# Side-chain replacements in a minibinder for a methyltransferase domain

The target was a methyltransferase type 11 domain-containing protein from the Microgenomates group.

Target sequence: MQNSNKLNRQQKAAELHKQVPPNHYARSIKESFLHRFWHTTRFKEIGEMIEPAGGKILDIGSADGTFTKVIIEKSKATKVVGIDVLAASISYAKRRFARSKIVSFRVADAHALPFPTRTFDAVFCLETLEHVEDPTQVASEIHRVLKDDGYAVILVPNENILFRIGWFFWLMGPGKIWKNTHIQDLSAEAIMTTLGKANFRTKETRRFLLGMLQAVKVVKK

Starting binder sequence: MTRKERLEKVANKLMKYSYENDGKLDKELLLELLDALIEYVSDNEKAAAIFEEAKKYAEENEKDPKDKYYDKMFKFFMELIKEE

Backbone model:
Amino acid sequence: MQNSNKLNRQQKAAELHKQVPPNHYARSIKESFLHRFWHTTRFKEIGEMIEPAGGKILDIGSADGTFTKVIIEKSKATKVVGIDVLAASISYAKRRFARSKIVSFRVADAHALPFPTRTFDAVFCLETLEHVEDPTQVASEIHRVLKDDGYAVILVPNENILFRIGWFFWLMGPGKIWKNTHIQDLSAEAIMTTLGKANFRTKETRRFLLGMLQAVKVVKK
Amino acid sequence: MTRKERLEKVANKLMKYSYENDGKLDKELLLELLDALIEYVSDNEKAAAIFEEAKKYAEENEKDPKDKYYDKMFKFFMELIKEE
Repeated sequence: MQNSNKLNRQQKAAELHKQVPPNHYARSIKESFLHRFWHTTRFKEIGEMIEPAGGKILDIGSADGTFTKVIIEKSKATKVVGIDVLAASISYAKRRFARSKIVSFRVADAHALPFPTRTFDAVFCLETLEHVEDPTQVASEIHRVLKDDGYAVILVPNENILFRIGWFFWLMGPGKIWKNTHIQDLSAEAIMTTLGKANFRTKETRRFLLGMLQAVKVVKK
Repeated sequence: MTRKERLEKVANKLMKYSYENDGKLDKELLLELLDALIEYVSDNEKAAAIFEEAKKYAEENEKDPKDKYYDKMFKFFMELIKEE
């Protein structure tokens, strides 16, 4: 019964993502200078949160592997595993990184990570929690697979008033195709509550783009 | 009423109007929103300057169609993250 509910949640998230082509961000950047800047800023901020200590790293919601490349470049990792629920995105990432000996991709549901306890030195979950049905369950799975001295980085939108206004203008203008897309409210307080319920301690918080994005680095309590 | 509360009130009013009127953009509410935005971000000189430019666009182009207004307002929001 609980596995059936988790499959329904994964199917629901996958249905929402089917409205977006797997290479959506690449096309947007080519056609829109402003969207390129958005990606560059988050890469810089999150890149500065990556510790160059090596080890095994998990990239949850890896999509086409765009941020996975940043992890490889900055972490000194010996192994990086990317996961996503969308088989098409995983296939694209596999082709993109076909020559790499340290990175692999697989289809997986973050609510039930297919990895043993205490496997990873670091876990990244970037712009993914707004697409999952149970963020607390995902945070608990991140805690489970993380080594005791490891860290996790979580990046989500913070739906403050500026975000809501910018989102409105986008939906009424160039973003009309996304009108029925709903993202969860992961305000700063909601993120702290979710991570605390999963027994994480916050080590670093970054808010950028006038508070519209929030990244937290957490360690086990 | 706080700056945040004023911004929320006028933003909700403008959004409600647009949803209820087939995407029409009330130009007076837009100007009120831009004033509230400028006040809200007043301690960030870059952000304030961007919204001052958005207000100037709105004042100088009253007859532009709604689709152009929505595109321009979104582009002004995207300028908030642009650095040189």

Every structure here was predicted, and every binding outcome was inferred from those predictions rather than measured.

1. The replacement p.Tyr69Gln, in helix 4 of the binder, left the ranking essentially unchanged. Neither side chain made a lasting contact with the target, which probably explains the tolerance. The starting design remained the parent, the best design so far and the basis for the next variant.

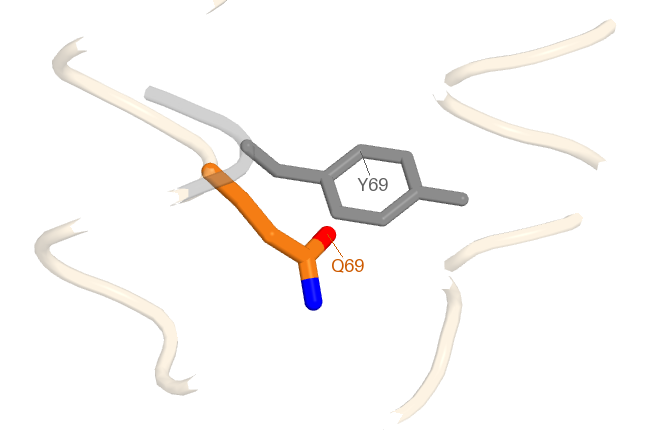
The p.Tyr69Gln site, with no target residue close enough to draw; close-ups show old side chains in gray, new ones in orange and target residues in blue. Dashes in these pictures mark polar contacts in a single prediction; some don't hold up in repeat predictions, and the text doesn't count them.

2. A variant combining p.Ala11Tyr, p.Asn44Asp and p.Asp67Arg ranked lower than the parent and was discarded. In helix 1, Ala11 had touched only target Ile165, whereas tyrosine also reached Ile161 and Phe168 and hydrogen-bonded to the Arg164 backbone. Loop residue 44 stayed at the edge of target Leu210. In helix 4, charge reversal at position 67 exchanged a salt bridge with target Lys176 for a hydrogen bond to the Gly173 backbone. No single replacement could be blamed.

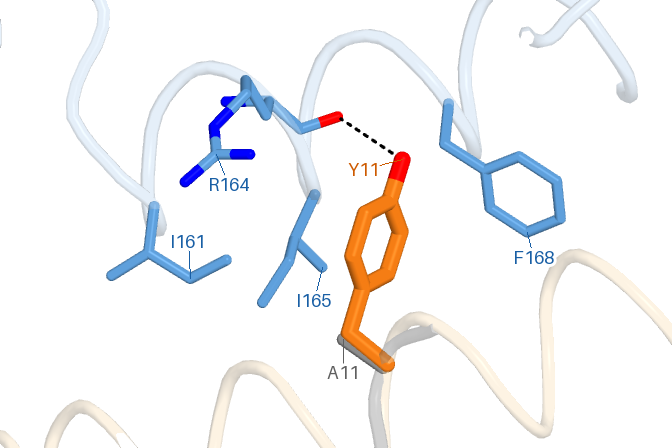
The p.Ala11Tyr replacement with target Ile161, Arg164, Ile165 and Phe168, the old binder superimposed on the new pose.

3. With p.Ala11Arg and p.Glu83Tyr, predicted binding was weaker, and the parent was kept. Arg11 lay against target Ile161 and Ile165 but brought a positive charge close to target Arg164, which lost its hydrogen bond with binder Asn12. Repulsion was a plausible cause, although Tyr83, in the terminal loop, also gave up the glutamate's faint contact with target Phe37.

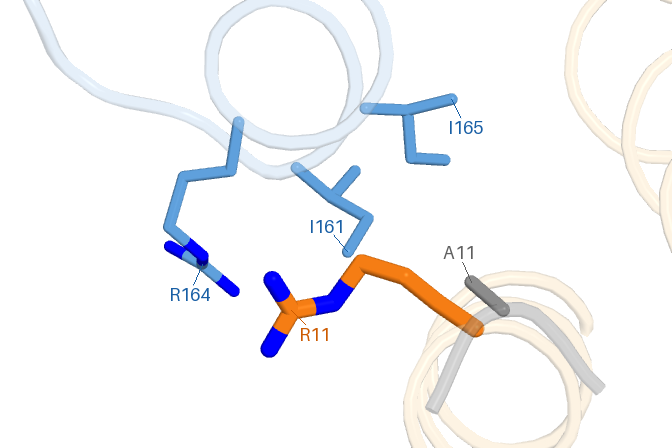
The p.Ala11Arg replacement beside target Ile161, Arg164 and Ile165.

4. Together, p.Lys4Glu, p.Phe77Trp and p.Met78Glu scored above the parent. In helix 4, Phe77 had rested against target Leu162, Ile165, Gly166 and Phe169. Tryptophan kept Leu162 and Gly166, reached Met212 and hydrogen-bonded to the Leu162 backbone, something a phenyl ring cannot do. Glu78 traded methionine's contact with target Leu34 for marginal ones with Glu31 and Ser32. In helix 1, Glu4 grazed target Ile161, and Glu8 replaced Asn12 as the partner of target Arg164. Trp77 seemed the likeliest contributor, but it was not tested alone. This variant became the parent.

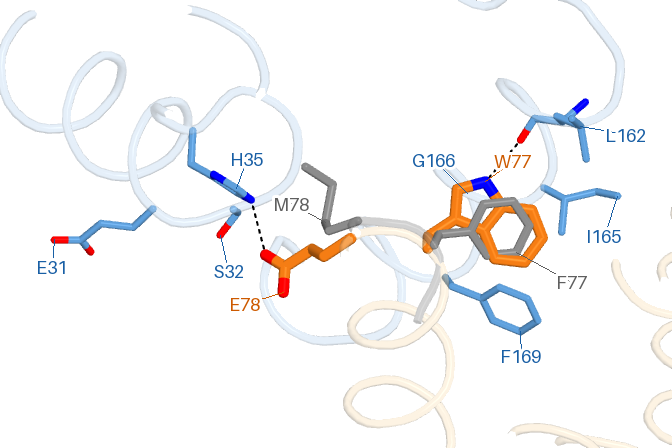
The p.Phe77Trp and p.Met78Glu replacements with target Glu31, Ser32, His35, Leu162, Ile165, Gly166 and Phe169.

5. The variant carrying p.Tyr70Glu, p.Asp71Gln and p.Leu80Phe, all in helix 4, was predicted to bind worse and was dropped. Tyr70 had covered target Phe168, Phe169 and Met172, but glutamate retained only Met172. Residue 71 remained peripheral, and residue 80 still met target Leu210. Exchanging a ring for a charge beside the target's aromatic side chains was the most probable liability.

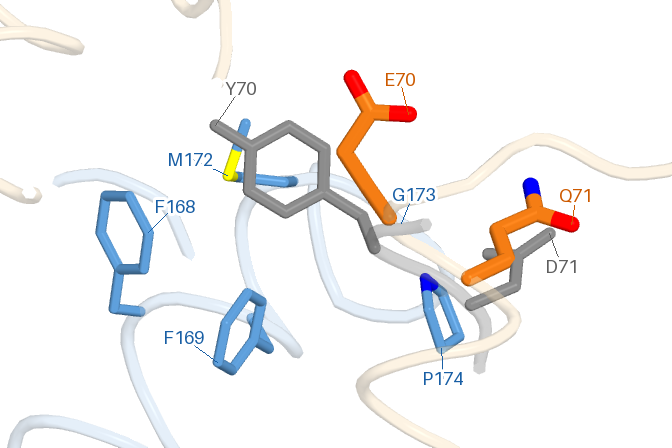
The p.Tyr70Glu and p.Asp71Gln replacements near target Phe168, Phe169, Met172, Gly173 and Pro174.

6. Introducing p.Glu4Asn, p.Glu8Asp and p.Asn44Asp made no appreciable difference to the ranking, so the parent stood. Residues 4 and 8 both lost touch with target Ile161, but the shorter Asp8 preserved the salt bridge to Arg164. Asp44 settled against target Leu210, and binder Glu83 gained hydrogen bonds to target His39 and Thr40. Small gains and losses may have cancelled.

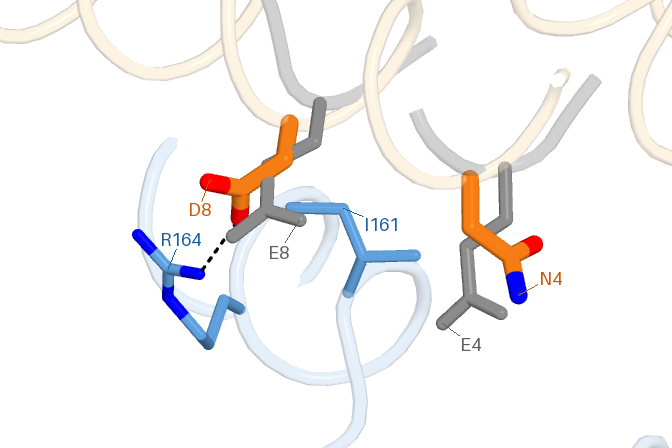
The p.Glu8Asp and p.Glu4Asn replacements with target Ile161 and Arg164.

7. Predicted binding was much weaker with p.Tyr40Met, p.Asp67Tyr and p.Tyr70Val, which were rejected. In helix 2, methionine lost the hold that Tyr40 had on target Ile161 and Leu162. Val70 kept only target Phe169. Tyr67 lay against target Met172 and Gly173 and hydrogen-bonded to Lys176 in place of the salt bridge. The binder shifted, and its Met73 and Phe74 parted from target Phe169. A new ring at the rim apparently could not compensate for those removed from the hydrophobic face.

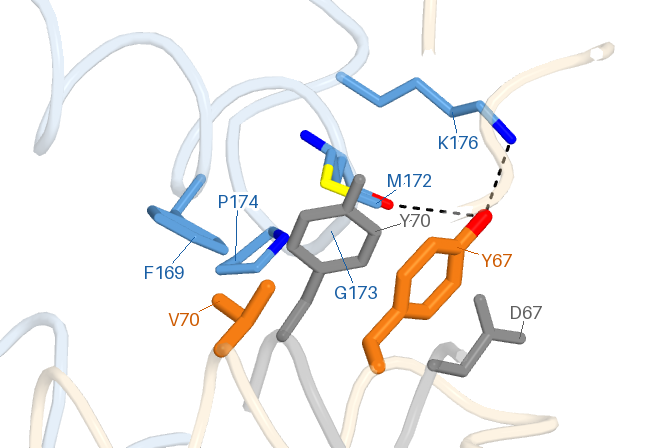
The p.Tyr70Val and p.Asp67Tyr replacements with target Phe169, Met172, Gly173, Pro174 and Lys176, the old binder superimposed on the new pose.

8. A variant with p.Met15Phe, p.Phe74Ala and p.Trp77Leu scored far below the parent and was set aside. In helix 1, Phe15 kept methionine's contacts with target Ile165 and Phe168 and added Arg164. In helix 4, however, Phe74 had nestled among target Phe33, Phe169, Trp170 and Pro174, while alanine merely brushed Leu34. Leu77 lost both the packing and the hydrogen bond of tryptophan. The smaller side chains probably left the center of the interface underfilled.

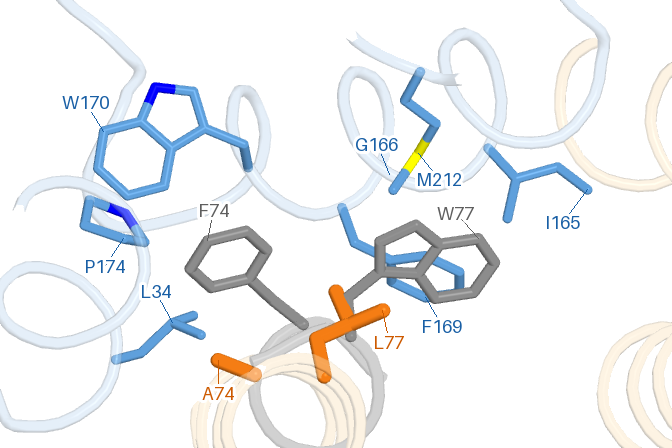
The p.Trp77Leu and p.Phe74Ala replacements with target Leu34, Ile165, Gly166, Phe169, Trp170, Pro174 and Met212.

9. The pair p.Leu33Ala and p.Glu83Gly ranked lower and was not retained. Leu33, in helix 2, had leaned on target Ile165 and Phe169, which alanine did not reach, and binder Leu14 also lost target Phe168. Glu83 had only skimmed target Thr40 and Thr41, so the lost hydrophobic packing seemed a likelier cause than the glycine.

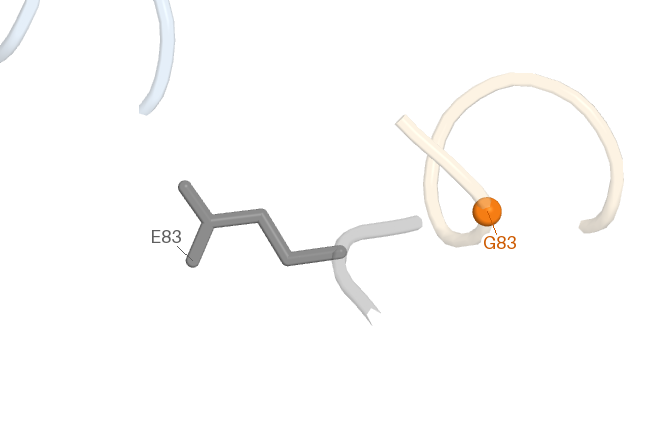
The p.Glu83Gly site, with the old binder superimposed on the new pose and no target residue near enough to draw.

10. With p.Glu8Val, p.Asp67Val and p.Met73Phe, the variant scored about level with the parent, which was kept. Val8 still touched target Ile161, but the valines removed the salt bridges to target Arg164 and Lys176. In helix 4, Phe73 met target Phe169 as methionine had. The bridges thus appeared dispensable, as solvent-exposed ion pairs often are, unless the new ring offset their loss.

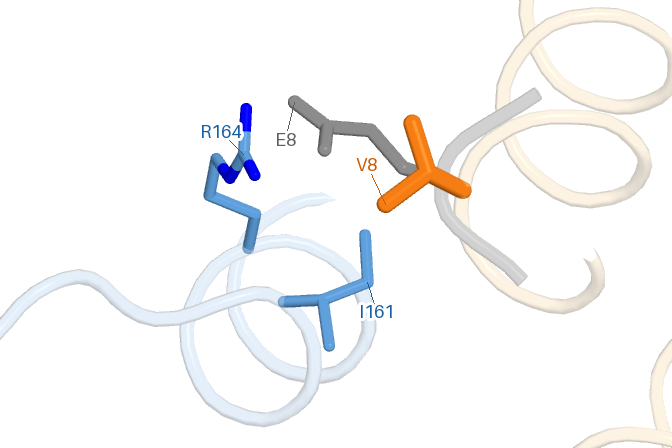
The p.Glu8Val replacement beside target Ile161 and Arg164.

11. Combining p.Met73Asp with p.Phe74Leu gave a variant predicted to bind far worse, and it was discarded. The binder could not be placed reliably, so its new contacts were unknown. Both original residues had touched target Phe169. Putting a carboxylate against that ring while shrinking the neighboring side chain may have disrupted the hydrophobic core of the interface.

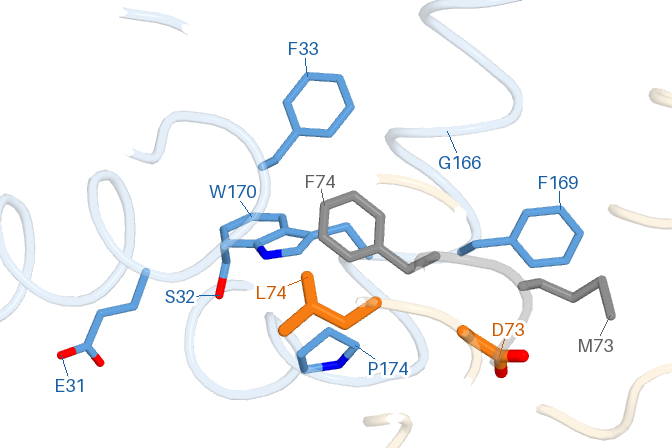
The p.Phe74Leu and p.Met73Asp replacements, superimposed on the parent's pose, with target Glu31, Ser32, Phe33, Gly166, Phe169, Trp170 and Pro174.

12. The replacements p.Leu14Ala, p.Leu37Glu and p.Trp77Ile ranked far lower, leaving the parent in place. Again, no dependable binding geometry emerged. In the parent, Leu14 of helix 1 had contacted target Phe168, and Leu37 of helix 2 had sat just beside target Leu162 and Ile165. Less bulk at position 14, a charge near those aliphatic residues and removal of the Trp77 indole could each have contributed.

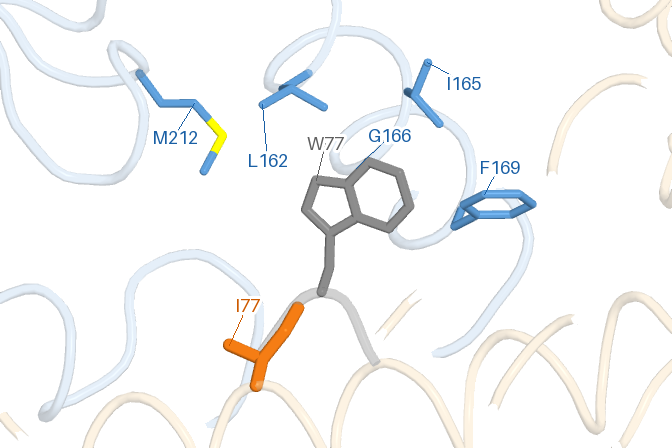
The p.Trp77Ile replacement, superimposed on the parent's pose, with target Leu162, Ile165, Gly166, Phe169 and Met212.

13. For p.Ser18Tyr with p.Phe74Leu, predicted binding was much weaker, and neither was carried forward. In helix 1, Tyr18 added target Met172 to serine's contact with Phe168. Leu74 kept target Pro174 but lost Phe33, Phe169 and Trp170, and binder Trp77 lost its hydrogen bond. Every variant lacking Phe74 had fared far worse, suggesting a need for the ring, although crowding by Tyr18 could not be excluded here.

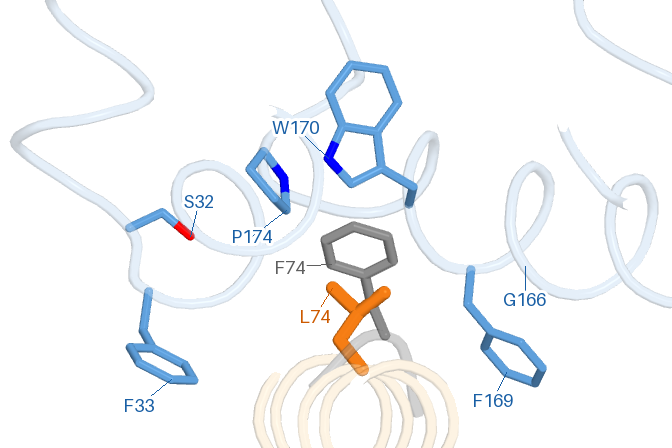
The p.Phe74Leu replacement with target Ser32, Phe33, Gly166, Phe169, Trp170 and Pro174.

14. A variant with p.Ser18Ala and p.Asp71Lys ranked about the same and did not displace the parent. Alanine touched target Phe168 as serine had, so the hydroxyl seemed unnecessary. Residue 71 stayed at the fringe near target Pro174, where charge reversal appeared to be tolerated.

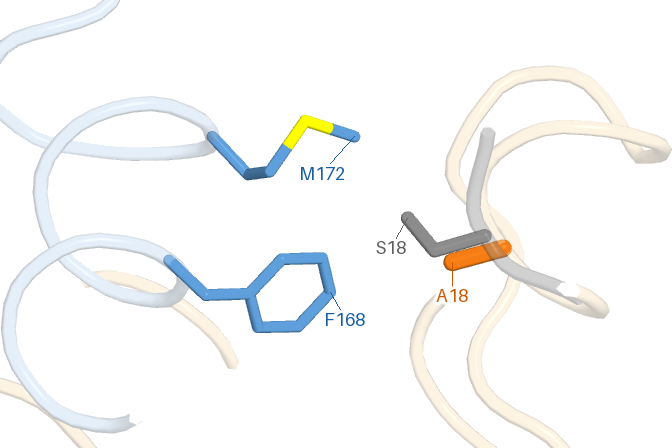
The p.Ser18Ala replacement near target Phe168 and Met172.

15. On its own, p.Leu7Ala was predicted to bind better, and this variant became the parent. Leu7, in helix 1, had pressed against target Ile161 and Ile165, whereas alanine only grazed Ile161. Binder Glu4 now lay against Ile161 and hydrogen-bonded to its backbone, and Asn12 regained target Arg164. Binder Leu14 and Leu33, however, lost their packing against target Phe168 and Phe169, respectively. The smaller residue may have let the helix seat differently, but the contacts did not clearly explain the gain.

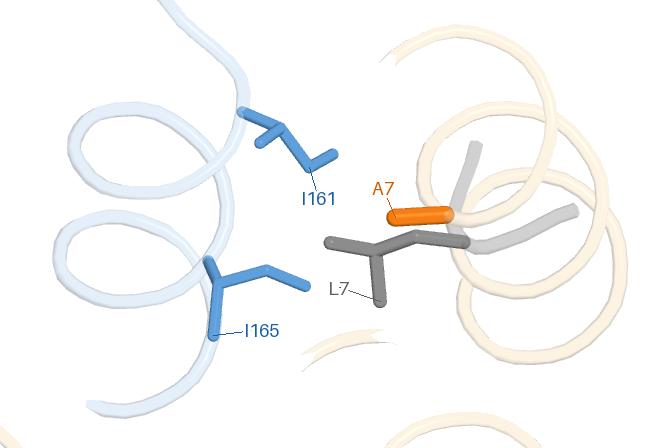
The p.Leu7Ala replacement beside target Ile161 and Ile165.

16. Adding p.Ala11Tyr and p.Leu14Phe produced a variant that ranked higher and became the parent. Both helix 1 positions had been only loosely in contact. Tyr11 now spread across target Ile161, Arg164 and Ile165, and Phe14 met target Phe168 and Phe169, although binder Glu4 and Glu8 withdrew from Ile161. The rings probably filled spare room along the target helix, but their contributions were not separated. The lower rank of variant 2, which also carried Tyr11, might have reflected its other replacements or the bulkier Leu7 one helical turn away.

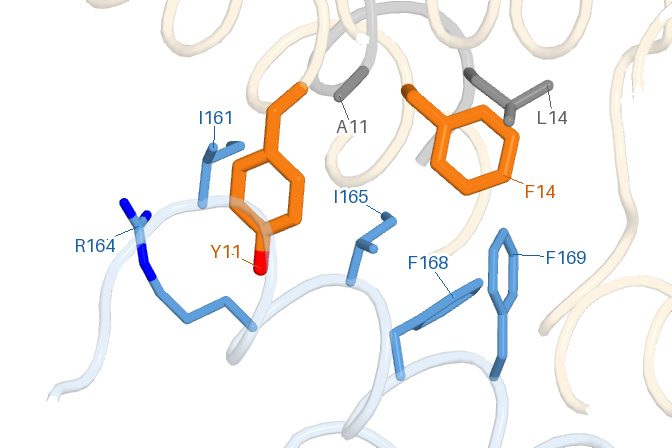
The p.Ala11Tyr and p.Leu14Phe replacements with target Ile161, Arg164, Ile165, Phe168 and Phe169.

17. Tested alone, p.Asn44Asp scored below the parent and was rejected. Both side chains rested against target Leu210, so the contacts did not account for the decline. A charge beside leucine may carry a desolvation cost. If so, that cost was masked or absent in variant 6, which contained the same replacement and ranked level with its parent.

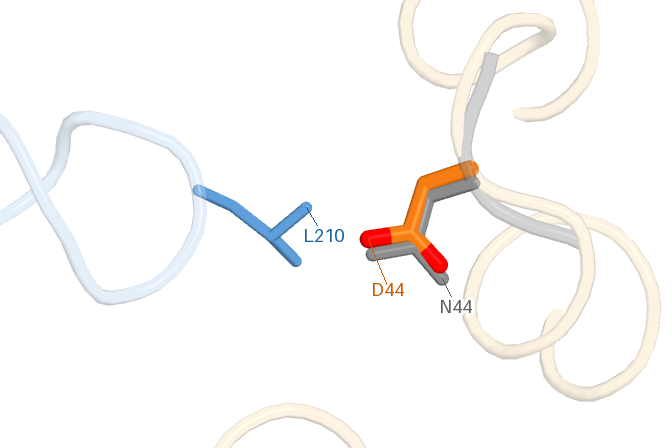
The p.Asn44Asp replacement beside target Leu210.

Variant 16 was the best design overall, ranking far higher than the start and giving a confidently predicted interface. It carried p.Lys4Glu, p.Leu7Ala, p.Ala11Tyr, p.Leu14Phe, p.Phe77Trp and p.Met78Glu.

Final binder sequence: MTREERAEKVYNKFMKYSYENDGKLDKELLLELLDALIEYVSDNEKAAAIFEEAKKYAEENEKDPKDKYYDKMFKFWEELIKEE

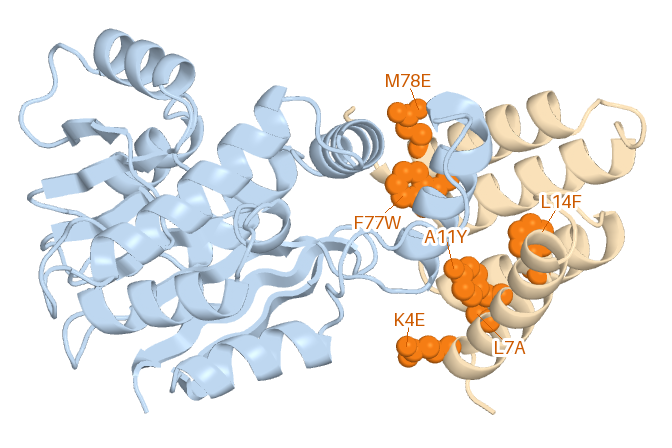
The final complex, with the target in pale blue, the binder in pale orange and side chains differing from the start as orange spheres.

The predictions favored broad hydrophobic coverage of the target helix from Ile161 to Trp170. On binder helix 4, this meant Tyr70 over target Phe168, Phe169 and Met172, Phe74 among target Phe33, Phe169, Trp170 and Pro174, and Trp77 beside target Gly166, hydrogen-bonded to the Leu162 backbone. On helix 1, they favored a small residue at position 7, with aromatic rings at 11 and 14 facing target Ile165 and Phe168. Binder Leu33, Leu37, Tyr40 and Met73 completed the nonpolar face, with phenylalanine apparently acceptable at 73. The salt bridges from binder positions 8 and 67 seemed optional.

The predictions disfavored smaller side chains at binder positions 33, 70, 74 and 77, acidic ones at 37, 70 and 73, and arginine at 11 beside target Arg164, although all these were seen only alongside other replacements. In the final design, they also favored neutral asparagine over aspartate at binder position 44, next to target Leu210.